The target is ferritin from Bacillota.

Target sequence: MKLSKKLEKALNDQIRKEYEAAYVYNGMRIYLDDAGLRGASSWMTKQTQEELEHAEAFIQHVKSMDGKVILEKVEGQKTDYKDLLEVLEAAYKHEQMITKSISEILDLAMAEKQYATENFLRKFVDEQVEEEESFRDLIDLVKFVGNDKAALLKVDSGLGKR

Starting binder sequence: SEDERLERKLRAPVRKIAAVIDPNDKDQRDAYSIAESVVDKLAANPVAKNRRSARMMIQIKYDEFKDDPNAALLASYLKEMVDLL

All structures and effects on binding described here are computed, not measured.

Relative to the starting design, M57L/I60E is predicted to strongly disfavor complex formation. Both positions lie on binder helix 3, where Met57 nestles among the target's Leu141, Ala151, Lys154 and Val155, and Ile60 rests against its Gly158. The mutant cannot be placed reliably on ferritin, so its contacts are unknown. Branched leucine may fit poorly where flexible methionine did, or glutamate may bring a charge into a nonpolar contact, but the two effects cannot be separated. Neither mutation is kept.

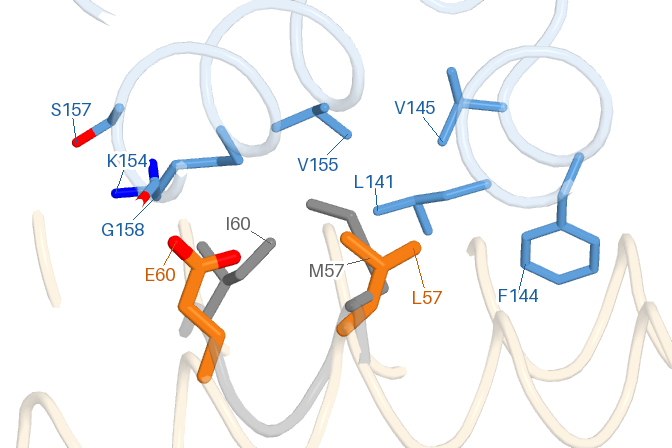
M57L/I60E with target residues including Leu141, Lys154, Val155 and Gly158, with old side chains in gray, new ones in orange and the target's in blue. Only one of the repeated predictions is pictured each time, with dashes for its possible hydrogen bonds; the text counts only contacts that most of the models share.

L42E, compared with the starting design, produces far looser predicted binding and is dropped. Leu42, on binder helix 2, only grazes the target's Phe144, yet with glutamate there no dependable bound arrangement emerges. So marginal a contact hardly explains the loss. Perhaps the leucine helps hold the binder's own helices together, a job a charged residue does badly.

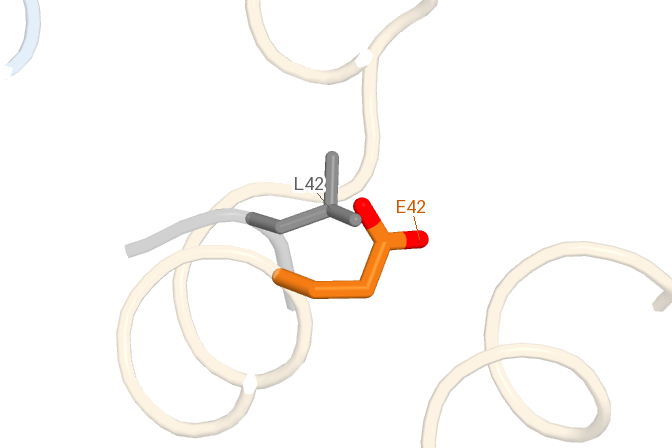
L42E on the binder, with no target residue near enough to draw.

With K26R/S53A, the binder is expected to hold the target much as before. Position 26, on helix 2, makes no lasting contact with ferritin as either lysine or arginine. On helix 3, Ala53 lies against the target's Leu141 and Phe144 just as serine did, which suggests that the hydroxyl is dispensable. The starting design stays in place.

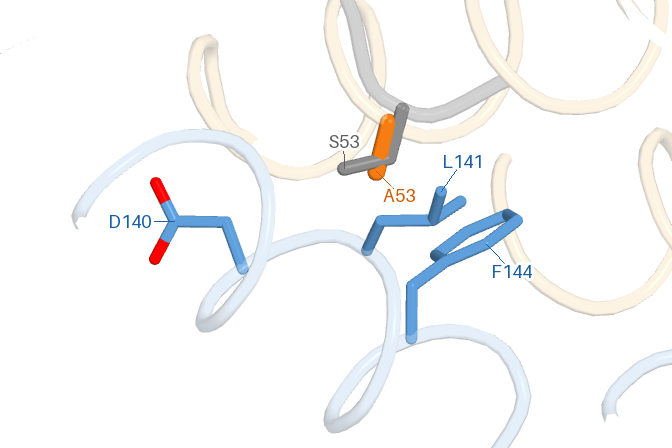
S53A beside the target's Asp140, Leu141 and Phe144.

In the model, V38A seems to leave complex formation essentially unaffected. Val38, on binder helix 2, leans on the target's Phe144, while the shorter alanine scarcely reaches it. Elsewhere, the binder's Asp30 takes over from Asp27 in a salt bridge to target Lys154, and the binder's Ser33 gains a hydrogen bond to that lysine. Binder Lys41 loses its hydrogen bond to the Phe144 backbone, and binder Lys49 leaves target Asp140. The gains and losses may cancel, and valine stays.

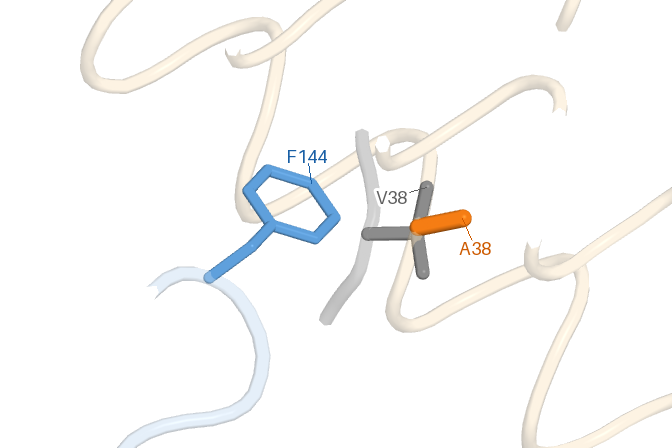
V38A next to the target's Phe144.

D40E/S53A gives looser predicted binding than the starting design and is discarded. Binder Ala53 again keeps serine's contacts with the target's Leu141 and Phe144, and position 40, on helix 2, has no stable partner on ferritin before or after. Since S53A was tolerated alongside K26R, suspicion falls on D40E, but it is not tested alone and the contacts offer no explanation.

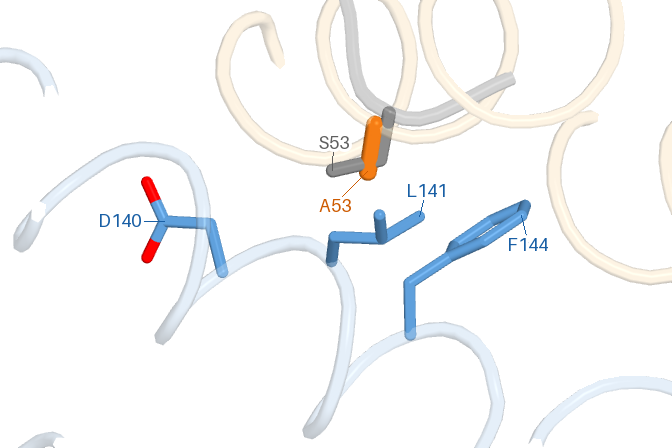
The S53A mutation of D40E/S53A, with the target's Asp140, Leu141 and Phe144.

With A18K, the modelled binder may well grip the target about as it did before. This helix 1 position engages ferritin as neither alanine nor lysine, so the added charge appears to have nothing to pair with. The mutation is not kept.

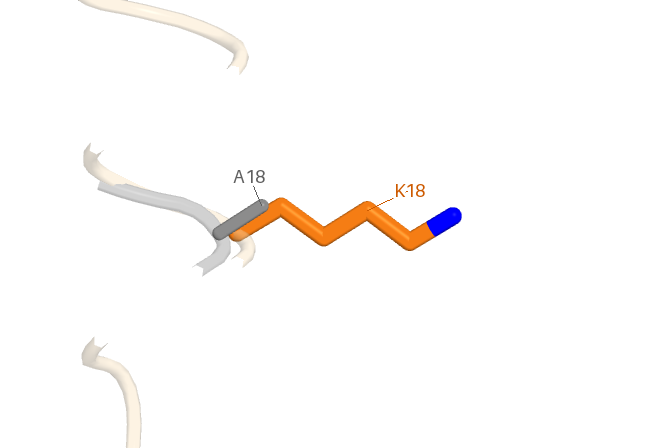
A18K, with no target residue within drawing range.

S37N is predicted to make little difference to complex formation. Ser37, on binder helix 2, just brushes Asp148 in a target loop, and the longer asparagine reaches it with a hydrogen bond. Meanwhile, binder Met57 loses touch with target Lys154, and binder Ile60 with target Gly158. The new bond may do no more than offset that lost packing, and serine is retained.

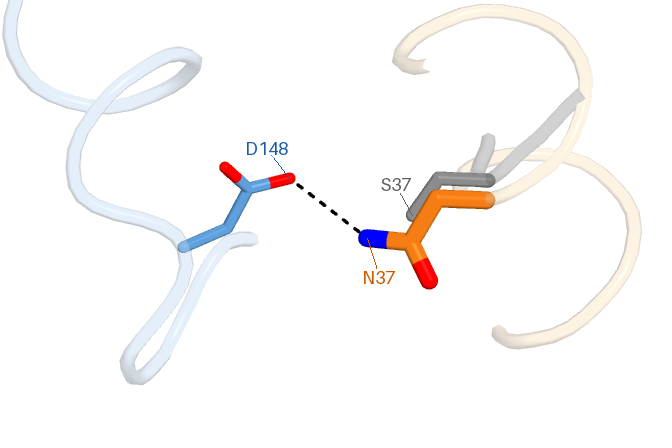
S37N alongside the target's Asp148.

S33R, compared with the starting design, produces much tighter predicted binding. Ser33, on binder helix 2, has no consistent contact with ferritin, whereas arginine forms a salt bridge with the target's Asp148. A long, positively charged side chain plausibly suits the neighborhood of this acidic loop residue. Helix 3 adjusts too: binder Ile60 trades target Gly158 for Val155, and binder Glu64 settles against target Lys154 as Met57 leaves it. This mutant becomes the best design so far.

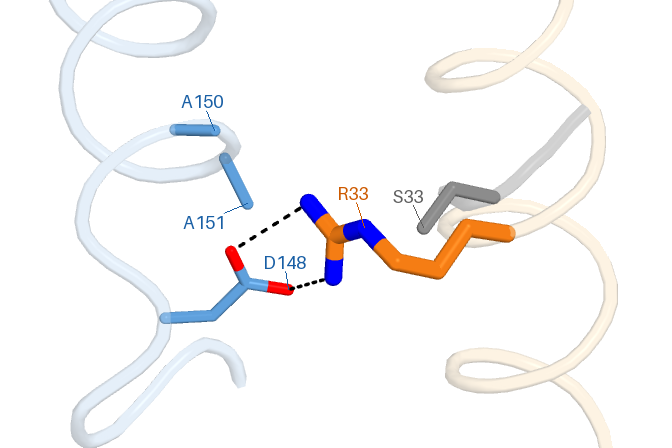
S33R with the target's Asp148, Ala150 and Ala151.

With I58F/K61M added, the binder is expected to bind more avidly. Lys61, on binder helix 3, puts a positive charge close to the target's Lys154. Methionine instead packs against that lysine, probably swapping repulsion for contact with its hydrocarbon stem. Binder position 58 has no steady hold on ferritin as either residue, though phenylalanine could act through the binder's fold, so the credit belongs to the pair.

Around them, the binder's Asp30 and Ile34 pick up target Ala150, and its Asp27 gains a backbone hydrogen bond with Lys154. Binder Ser53 loses a hydrogen bond to the backbone of target Asp140, while binder Met57 and Glu64 stop packing against target Ala151 and Lys154, respectively. Both mutations join S33R in the best design so far.

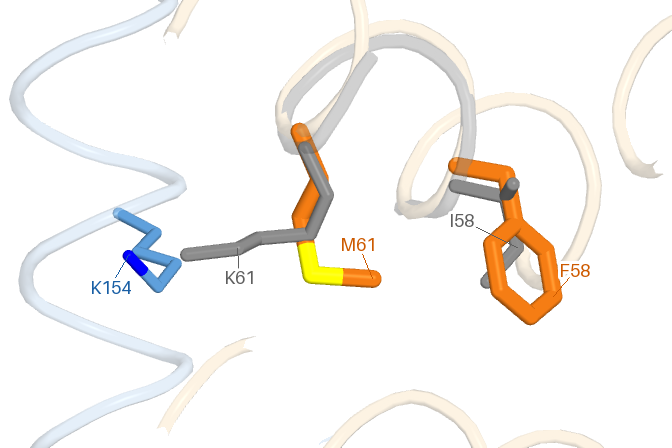
I58F/K61M with the target's Lys154.

Relative to this new best design, V38A again seems to leave predicted complex formation unaffected. This time the binder's alanine keeps the contact that valine makes with the target's Phe144, and binder Ser53 regains its hydrogen bond to the backbone of target Asp140. A smaller nonpolar side chain apparently suffices, but it offers no advantage and is not adopted.

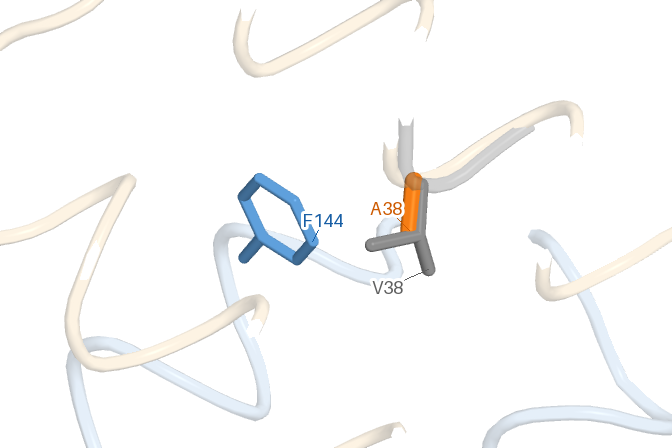
V38A and the target's Phe144.

D27W yields computed binding about equivalent to that of the best design so far. The hydrogen bond between this helix 2 position and target Lys154 is a backbone one, which may be why it survives so drastic a swap. The large ring finds no new partner, and binder Asp30 slips off target Ala150. Aspartate stays.

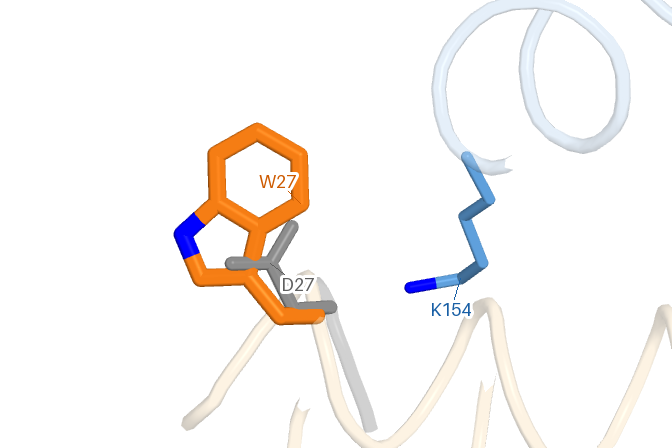
D27W near the target's Lys154.

With F65Y, the prediction is that the binder holds on much as before. Either ring at this helix 3 position only skims the target's Lys154, so the extra hydroxyl seems to add little. Binder Asp27 loses its backbone hydrogen bond with that lysine at no evident cost. The mutation is set aside.

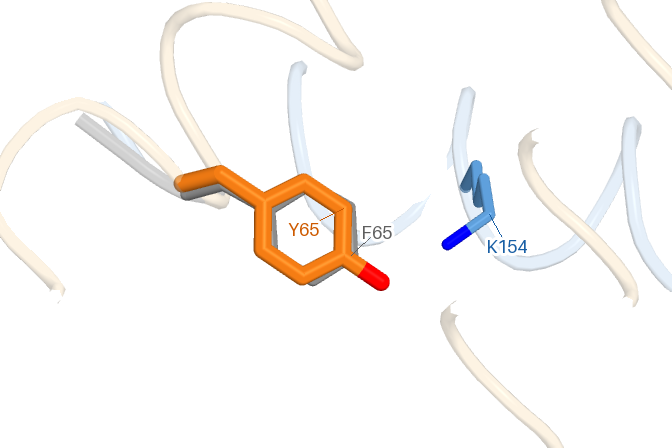
F65Y beside the target's Lys154.

Relative to the best design so far, R33K appears to leave modelled complex formation about the same. That is surprising, because binder Arg33 has a salt bridge with target Asp148 and lysine makes no persistent contact at all. The earlier gain over serine therefore may not depend on that particular bridge. A positive charge in the vicinity might be enough, although the contacts do not settle it. Arginine is retained.

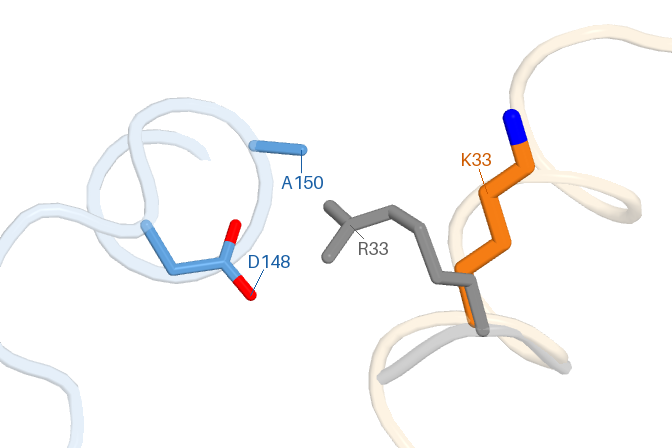
R33K with the target's Asp148 and Ala150.

I34S produces looser predicted binding than the best design so far. Ile34, on binder helix 2, covers the target's Ala150, Ala151 and Lys154, and the small, polar serine reaches only the lysine. The binder also loses the Asp27 bond with Lys154, the Asp30 contact with Ala150 and the Lys41 bond to the backbone of target Phe144. Binder Met57 gains contact with target Val145 and Ala151, but that apparently cannot replace isoleucine's nonpolar cover. The mutant is rejected.

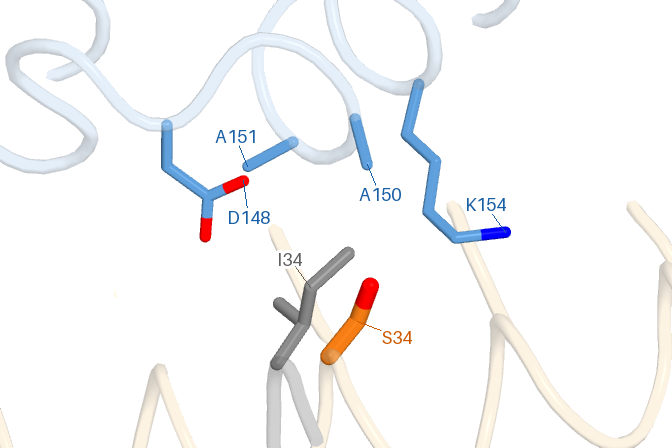
I34S among the target's Asp148, Ala150, Ala151 and Lys154.

With A31S, the binder may well bind just as before, according to the model. Ala31, on helix 2, is at the edge of contact with target Lys154, and serine forms a hydrogen bond to it. Such bonds often gain little because both partners must give up bonds to water, which could be the case here. Alanine stays.

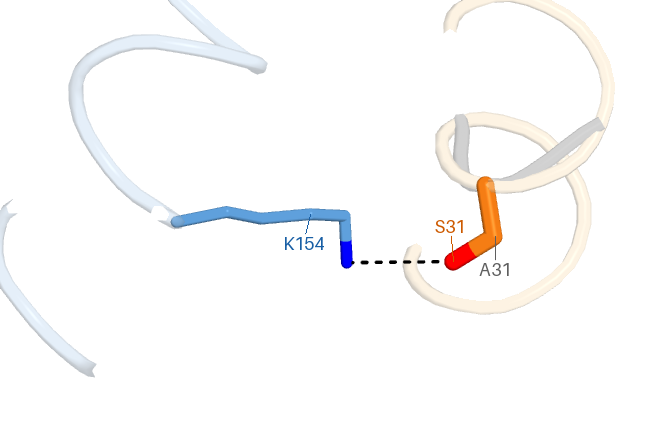
A31S next to the target's Lys154.

N50S/Q59R is predicted neither to favor nor to disfavor complex formation appreciably. On binder helix 3, Ser50 sits against the target's Phe144 as asparagine did, while position 59 has no regular contact with ferritin in either form. The interface looks much the same, and neither mutation is carried forward.

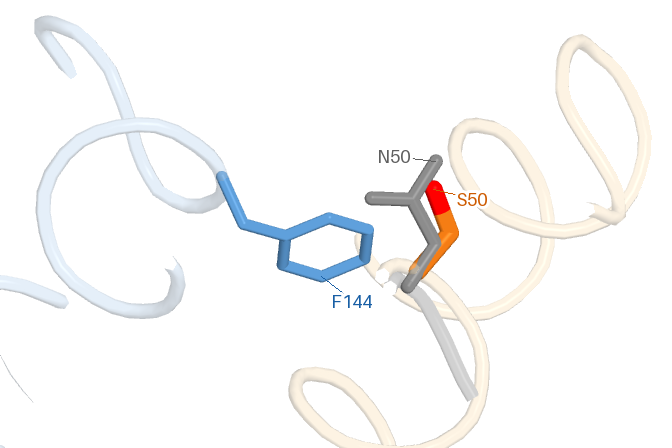
The N50S mutation of N50S/Q59R, with the target's Phe144.

I34K, compared with the best design so far, loosens computed binding. The binder's new lysine still lies against target Ala151 and Lys154 and even forms a salt bridge with Asp148, but it gives up Ala150, and binder Arg33 loses its own bridge to Asp148. The binder's Asp27 and Asp30 also let go of Lys154 and Ala150, though its Ser53 and Met57 recover contacts with target Asp140 and Ala151. Together with I34S, this suggests that the site prefers a bulky nonpolar residue, and isoleucine is kept.

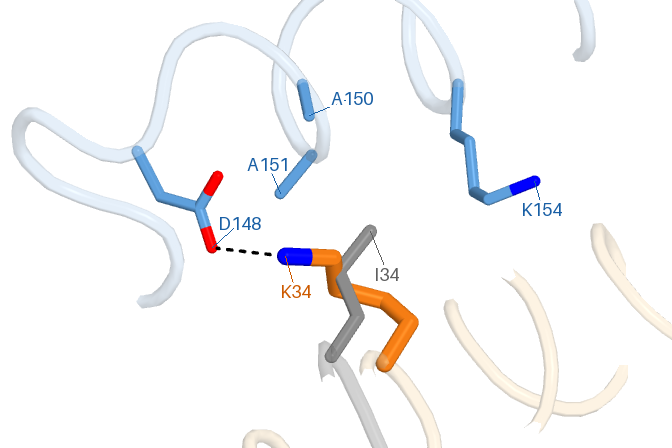
I34K among the target's Asp148, Ala150, Ala151 and Lys154.

With P13L/A72E, the binder is expected to bind about as avidly as before. Position 13 on helix 1 and position 72 on helix 4 form no sustained contacts with ferritin before or after, which fits the lack of effect. Neither mutation is kept.

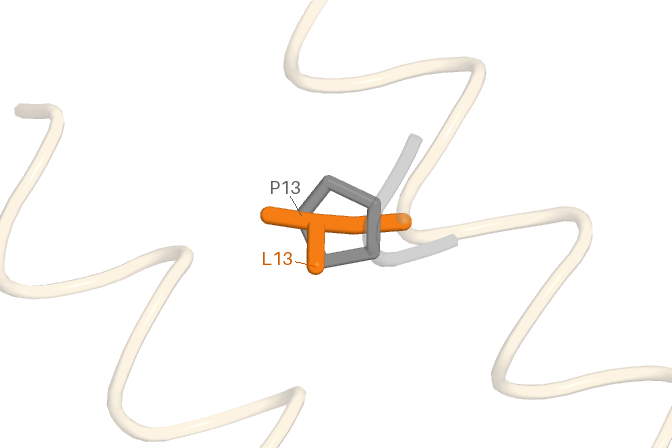
The P13L mutation of P13L/A72E, with no target residue close enough to show.

The best design overall carries S33R/I58F/K61M. It is predicted to bind far better than the starting design, through a confidently modelled interface.

Final binder sequence: SEDERLERKLRAPVRKIAAVIDPNDKDQRDAYRIAESVVDKLAANPVAKNRRSARMMFQIMYDEFKDDPNAALLASYLKEMVDLL

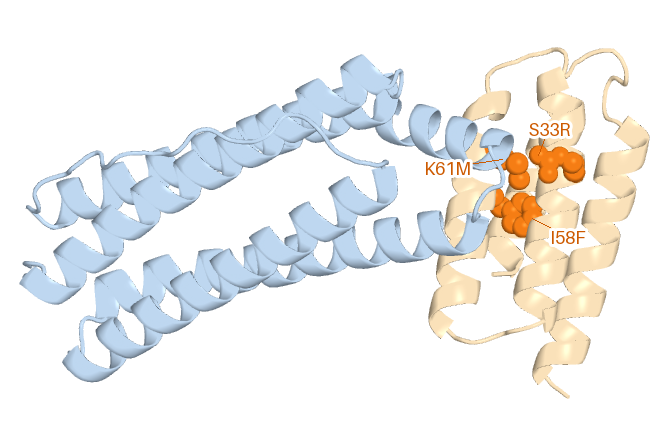
The whole final complex, with ferritin in pale blue, the binder in pale orange and the side chains changed by S33R/I58F/K61M as orange spheres.

Against this ferritin, the predictions favor a binder whose helices 2 and 3 cover the nonpolar surface around the target's Leu141, Phe144, Ala150, Ala151 and Val155. Binder Val38, Lys41, Asn50, Ser53 and Ala54 surround Phe144, with smaller residues tolerated at 38, 50 and 53. Position 34 does best with a bulky hydrophobic side chain such as isoleucine, and Met57 and Ile60 are worth preserving, although they were only changed together.

The predictions also favor a long, positive residue at binder position 33, either arginine or lysine, near target Asp148. Beside target Lys154 they prefer uncharged Met61 to another lysine, at least in combination with Phe58. They disfavor serine or lysine at 34, glutamate in place of Leu42, and the pairs M57L/I60E and D40E/S53A. Extra hydrogen bonds from binder positions 31 and 37 bring no clear predicted gain, so nonpolar fit and compatible charge look like the better priorities.